# Mutating a minibinder against an ATP synthase subunit domain

The binder covers a surface made mostly of β-strands, where nonpolar side chains lie among polar and charged ones. This surface belongs to the target, an ATP synthase F1 complex delta/epsilon subunit N-terminal domain-containing protein from Candidatus Acetothermia bacterium. The 71-residue minibinder meets it with helices 1, 3 and 4.

Target sequence: MFQAVELEIIACDRVVFSAEVESISTRTPEGWLGILPHHAPAAFALGDAPLRIRTAEGERSFRVKNGIVQVSPMKVAILVDEIEEEHAP

Starting binder: SLEELVKEANKAGREILEETGDNAEKAAEAIAKFEDPILAAIIALVIGKKLGKKEDKEILKDVIIKEIQQQ

This is the structural model for those sequences.
């Protein structure tokens, strides 16, 4: 059974997303990064990158511009200049 | 609350820029004095967005990543 992790996505001017998620993935300059609940504390830079999250309701996809990922044992904070959710109509 | 933190970060970012101008290295030194890593990171992004240059944004992100690695 997957454990959830608390995810907060914060833009410069607003809180974009705050909920428990099952997984988080994004691309860093060094490659794809997957974050699971047991991930050790860490920080990563993001450029122009996809951000995918999986929730109990399904997958949500975003594109971010310039950001920082902060990983802690119980929570992930993603701080971004710009973010847009990608949907199919 | 996170909304209050965002407001605090925007105020601090403006104040730092008034003191340092467009000097990203001096702004990074000012940001490094904040103890709350989420607050410091939002400030860094606020300042980086206002400066607008990729090189400045990288300087500001690097200080945040280094600060978190020390904790």
């Amino acid at each position: 059974m997957f454990q959830a992790v608390e995810l907060e996505i914060i833009a410069c001017d607003r809180v974009v997303f705050s909920a428990e998620v099952e997984s988080i993935s994004t691309r860093t300059p060094e490659g794809w990064l997957g974050i699971l609940p047991h991930h050790a504390p860490a920080a990563f830079a993001l450029g122009d990158a996809p951000l995918r999250i999986r929730t109990a309701e399904g997958e949500r996809s975003f594109r971010v511009k310039n950001g920082i990922v902060q990983v802690s044992p119980m929570k992930v904070a993603i701080l971004v200049d710009e973010i847009e959710e990608e949907h199919a109509p | 609350s996170l909304e209050e933190l965002v407001k605090e970060a925007n105020k601090a970012g403006r104040e730092i820029l008034e003191e340092t101008g467009d000097n990203a290295e001096k702004a990074a030194e000012a940001i490094a004095k904040f103890e709350d890593p989420i607050l410091a990171a939002i400030i860094a992004l606020v300042i980086g967005k206002k400066l607008g240059k990729k090189e400045d944004k990288e300087i500001l992100k690097d200080v945040i990543i280094k600060e978190i690695q020390q904790q």

All structures and changes in binding described here are computed, not measured. Each variant carries binder mutations and is compared with the parent sequence, the best design up to that point.

1. Might V6Q, V46A and I68L make this a weaker binder? Result: Yes, it is predicted to be weaker. Q6 in helix 1 gains hydrogen bonds to the backbone of target A11 and R14, but A46 in helix 3 hardly reaches target C12, and binder P37 loses its hydrogen bond to target Q70. L68 keeps the old contacts. The losses may outweigh the gains.

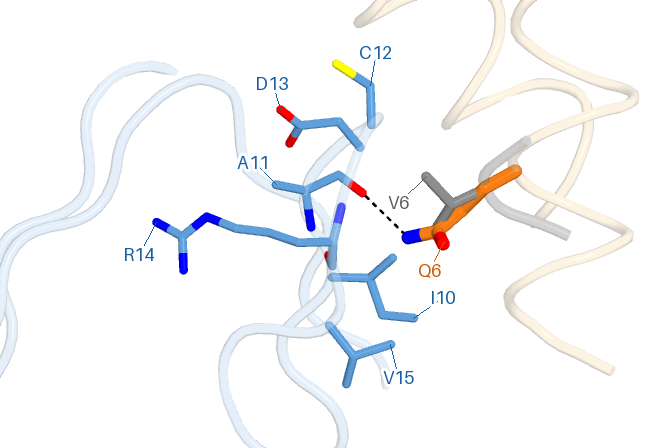
V6Q near target A11 to R14, with the old side chain gray, the new one orange and target residues blue. These views use one predicted model apiece and draw its polar contacts as dashes; the description keeps to bonds found in a majority of the models.

2. Up, down or flat: how do L2E and I64L affect predicted binding? Result: Down. In helix 1, E2 forms a salt bridge with target K75, but gives up leucine's contact with target V15 and sits near the like charge of target E8. L64 still rests on target I68, so position 2 seems the likelier cause.

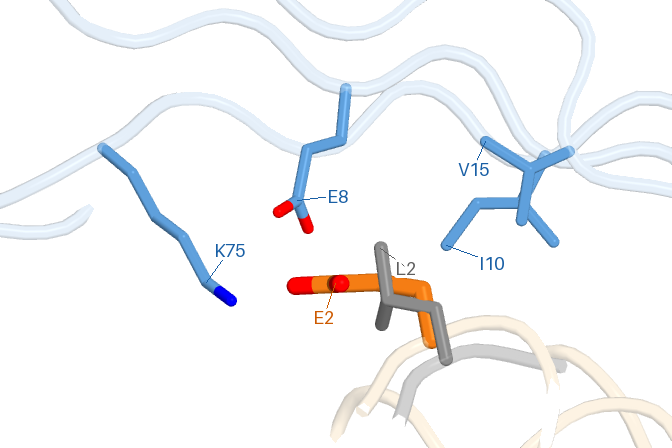
L2E with target E8, I10, V15 and K75.

3. Does I38L give better affinity than the parent sequence has? Result: No, predicted affinity is about equal. This helix 3 side chain moves from target A77 to L79, apparently trading one nonpolar contact for a comparable one.

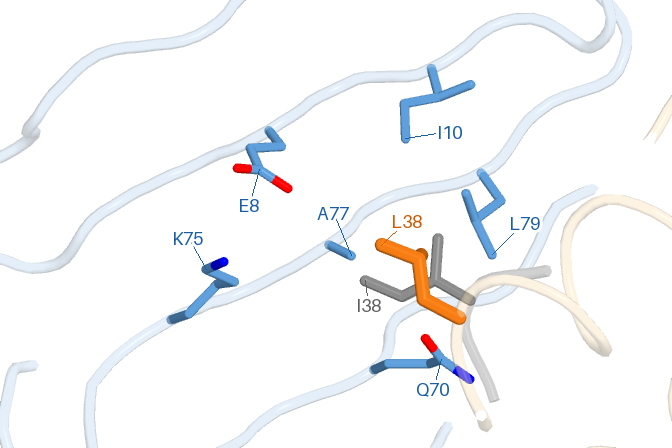
I38L with target K75, A77 and L79.

4. How would K61L change the interaction? Result: It is expected to weaken it greatly. From helix 4, lysine hydrogen-bonds to target N66 and the backbone of target L46. Leucine lies against target G67 and I68, but its side chain cannot donate those bonds, which probably explains much of the loss. The bond from binder P37 to target Q70 also disappears.

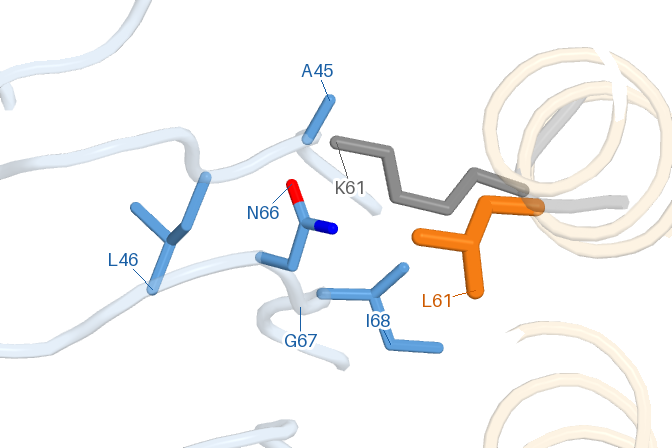
K61L with target L46, N66, G67 and I68.

5. Would the A41S, K57N, K61N variant bind less well than the parent sequence? Result: Yes, less well, as modelled. S41 in helix 3 adds a hydrogen bond to target Q70. In helix 4, the asparagines bond to target N66, but the lysines' salt bridge to target D81 and bond to the target L46 backbone are gone. Lost reach or charge may be responsible.

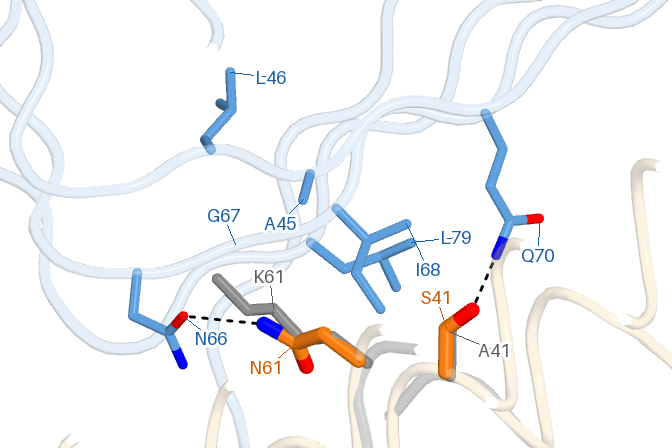
K61N and A41S with target L46, N66, Q70 and L79.

6. How do E3M, V6N and K49Y alter the interaction? Result: The computed interaction is greatly diminished. The binder shifts: position 3 moves from target V15 to I10, and position 6 from target D13 to L79. N6 bonds to the target C12 backbone while binder N10 stops doing so. Y49 touches target C12 and D81 without lysine's bond to the D81 backbone. No single mutation can be blamed.

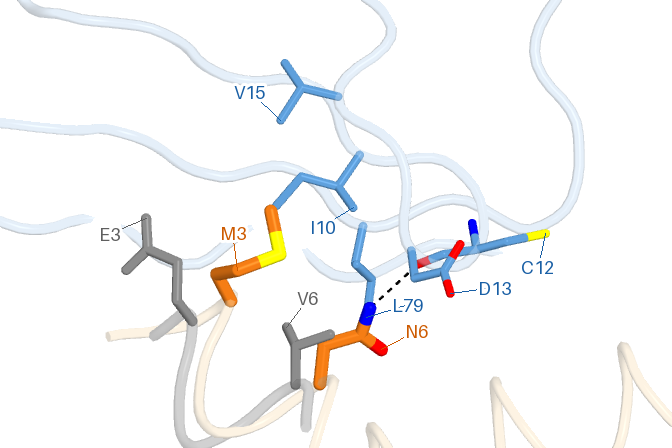
V6N and E3M with target I10, C12, V15 and L79, the old binder laid onto the new pose.

7. Could I68A make this a weaker binder? Result: Not weaker, just about equivalent in the prediction. Alanine in helix 4 keeps the contact with target A43 and drops the one with target Q70, while binder E3 leaves target V15. These lost contacts seem to contribute little.

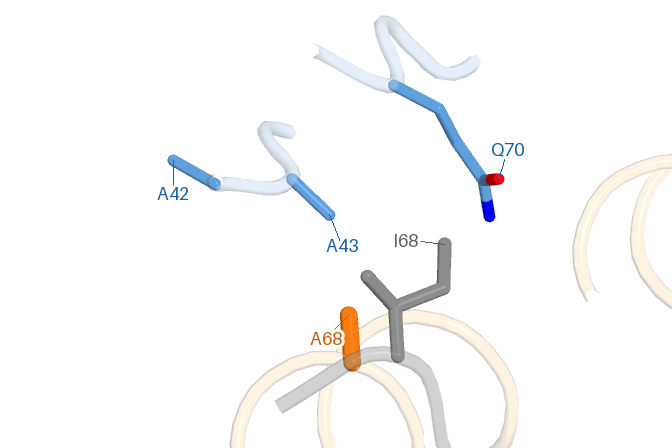
Binder I68A with target A42, A43 and Q70.

8. Does predicted binding go up, go down or stay flat with E3R? Result: Down. Glutamate in helix 1 leans on target V15, whereas arginine finds no lasting partner. The previous variant loses the same contact at no evident cost, so contacts alone do not explain this result.

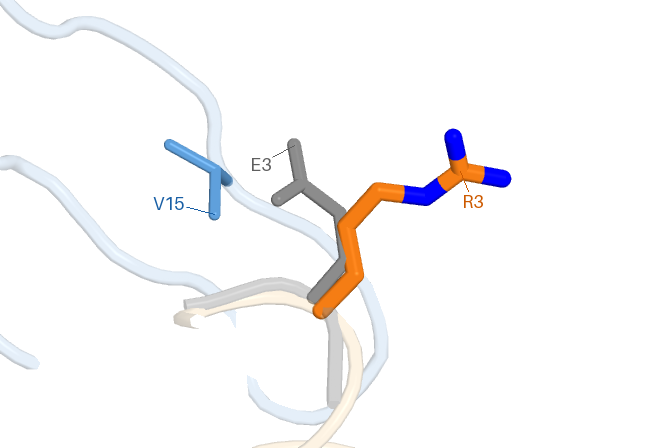
E3R with target V15.

9. Do P37A, V46N and E58D improve affinity over the parent sequence? Result: No, predicted affinity is far poorer. In the parent sequence, the P37 backbone bonds to target Q70, V46 rests on target C12, and E58 only grazes target N66. The variant cannot be placed reliably on the target, so its contacts offer no explanation.

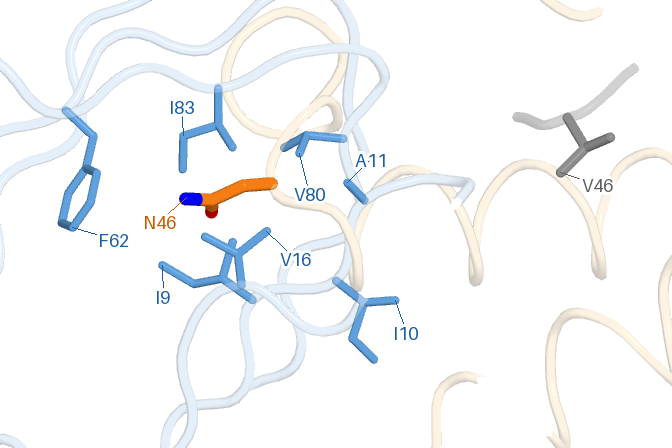
V46N with target I10, A11 and V80, the variant laid onto the earlier design's pose.

10. What would I38E do to the interaction? Result: It is predicted to strengthen it. Glutamate retains the contact with target A77 and adds a salt bridge to target K75, which seems to outweigh repulsion from nearby target E8. Leucine brings no gain here, which also points to charge. This variant replaces the starting binder as the parent sequence.

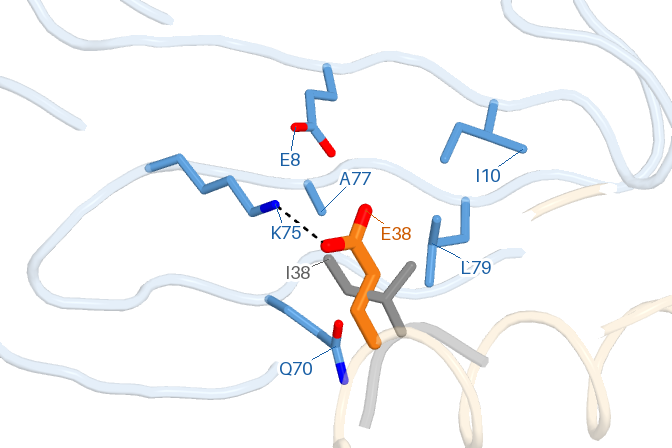
I38E with target E8, K75 and A77.

11. Would the A41T, I68Y, Q69N variant bind less well? Result: No, it is expected to bind better. Where alanine scarcely meets the surface, T41 sits against target I68 and L79 and hydrogen-bonds to target Q70. Y68 keeps isoleucine's contacts and bonds to the target V71 backbone. N69 bonds to the target A43 backbone, where glutamine has no steady partner. Any of these may help, and all are carried forward.

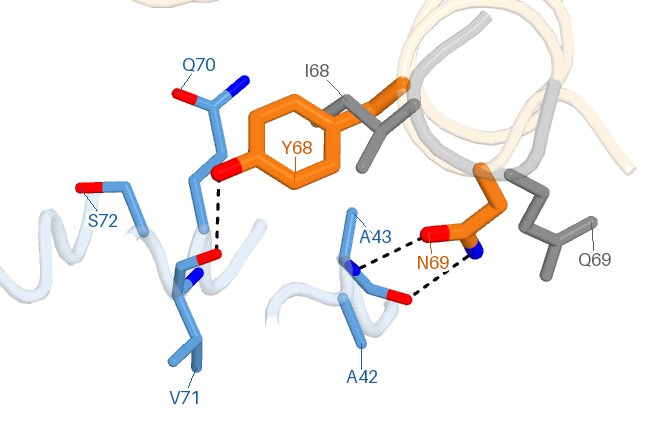
Binder I68Y and Q69N with target A42, A43, Q70 and V71.

12. How does Y68F alter the interaction? Result: It leaves the modelled interaction essentially unaltered. Phenylalanine still covers target A42, A43 and Q70 but lacks the hydroxyl that bonds to target V71, suggesting that this bond is dispensable. The parent sequence keeps Y68.

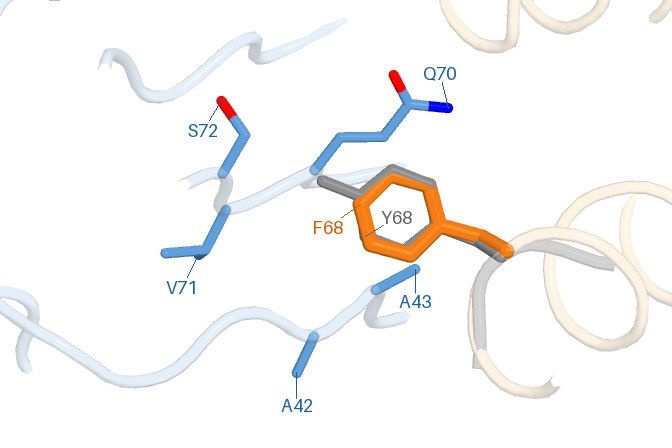
Y68F with target A42, A43, Q70 and V71.

13. Might T41S and I64V weaken the binder? Result: No, it is predicted to be stronger, in fact. S41 keeps the bond to target Q70 and the contact with target L79, while both smaller side chains withdraw from target I68. Binder L45 gains target G67 and binder I65 gains target A43 and F44, although binder K49 loses its bond to target D81. Less bulk may let the helices settle better. Both mutations join the parent sequence.

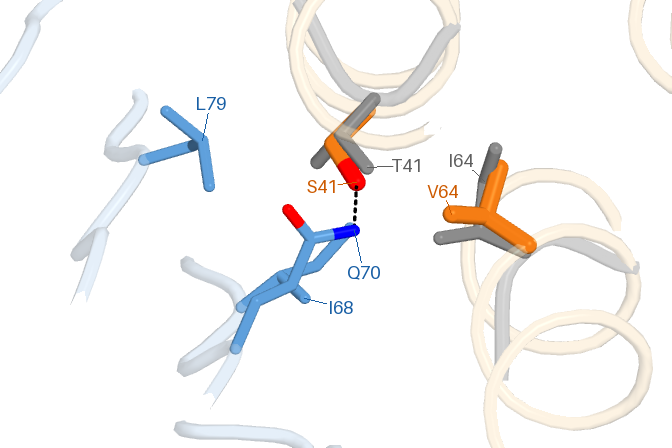
T41S and I64V with target I68, Q70 and L79.

14. Up, down or flat: where do L2M, L45S and V46F take predicted binding? Result: Far down. M2 adds contact with target I10. In helix 3, however, S45 gives up most of leucine's packing against target G67, L79 and V80, and F46 loses target C12. Binder N10 also loses its bond to the target C12 backbone. The loss of nonpolar packing is a plausible cause.

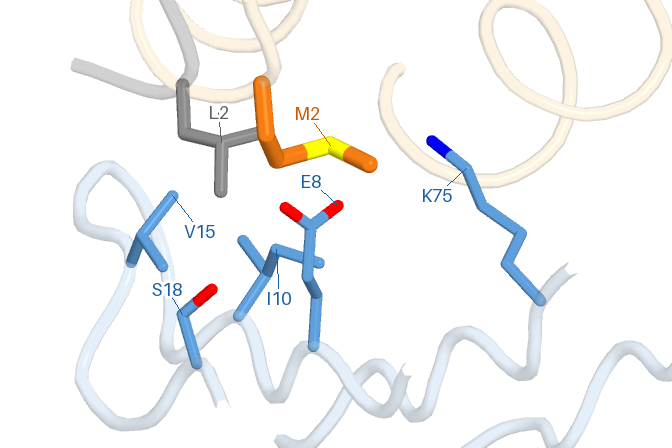
L2M with target E8, I10 and V15.

15. Do E3V, K61M and Y68V give better affinity than the parent sequence has? Result: No, computed affinity is much poorer. Position 3 only brushes target V15 either way, and V68 loses target Q70 and V71. M61 lies on target G67 and I68 without lysine's bonds to target L46 and N66. The resemblance to K61L makes it the leading suspect.

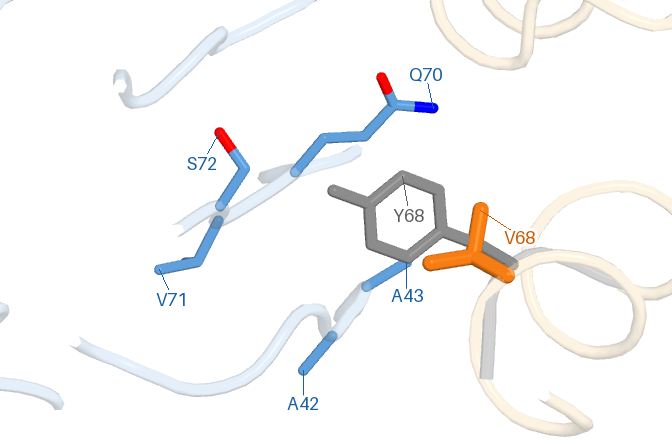
Y68V with target A42, A43, Q70 and V71.

16. How would I42L, K57M and I65V change the interaction? Result: They are predicted to strengthen it. L42 keeps target I10 and L79, and V65 keeps target A43, F44, A45 and I68. M57 exchanges a salt bridge with target D81 for packing against target N66 and D81. A better fit may underlie the gain, though no mutation is tested alone. All are kept.

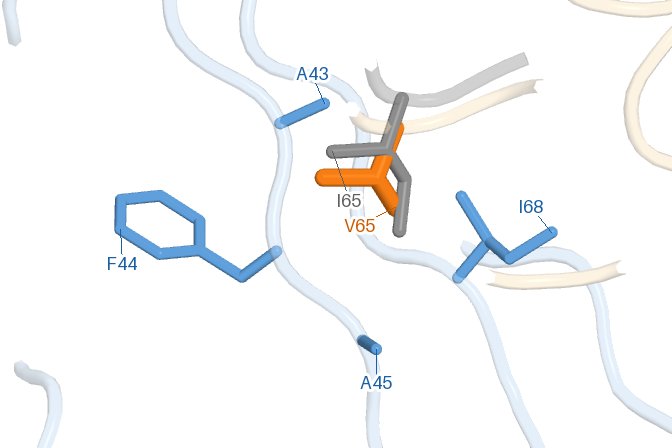
I65V with target A43, F44, A45 and I68.

The best design is variant 16, predicted to bind far better than the start. It carries I38E, A41S, I42L, K57M, I64V, I65V, I68Y and Q69N.

Final binder: SLEELVKEANKAGREILEETGDNAEKAAEAIAKFEDPELASLIALVIGKKLGKKEDMEILKDVVVKEYNQQ

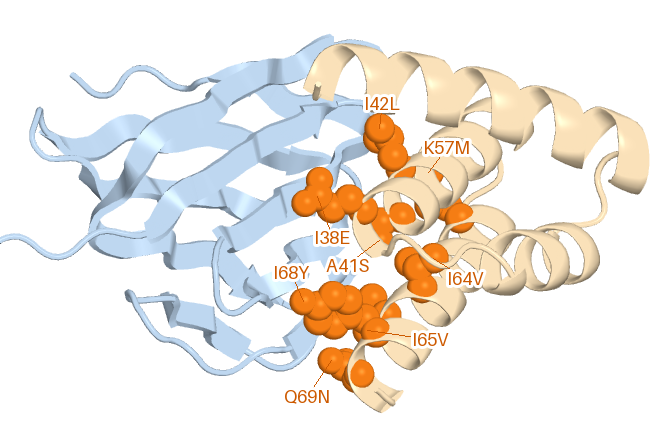
The final complex, with the target pale blue, the binder pale orange and side chains that differ from the start as orange spheres.

What does this target want from a binder? The predictions favor an aliphatic center: binder L42, L45 and V46 over target I10, C12, L79 and V80, and binder V64 and V65 over target I68 and A43 to A45. Around it, single mutations support lysine at binder 61, bonding to target L46 and N66, and glutamate at binder 38, pairing with target K75. Binder S41, M57, N69 and an aromatic ring at 68 are favored only as parts of combinations, and the ring needs no hydroxyl.

The predictions disfavor leucine at binder 61 and arginine at binder 3. Combined mutations also warn, less directly, against other replacements of binder K61, against exchanging binder L45 or V46 for polar or very differently sized residues, and against disturbing helix 1 where binder N10 meets the target C12 backbone.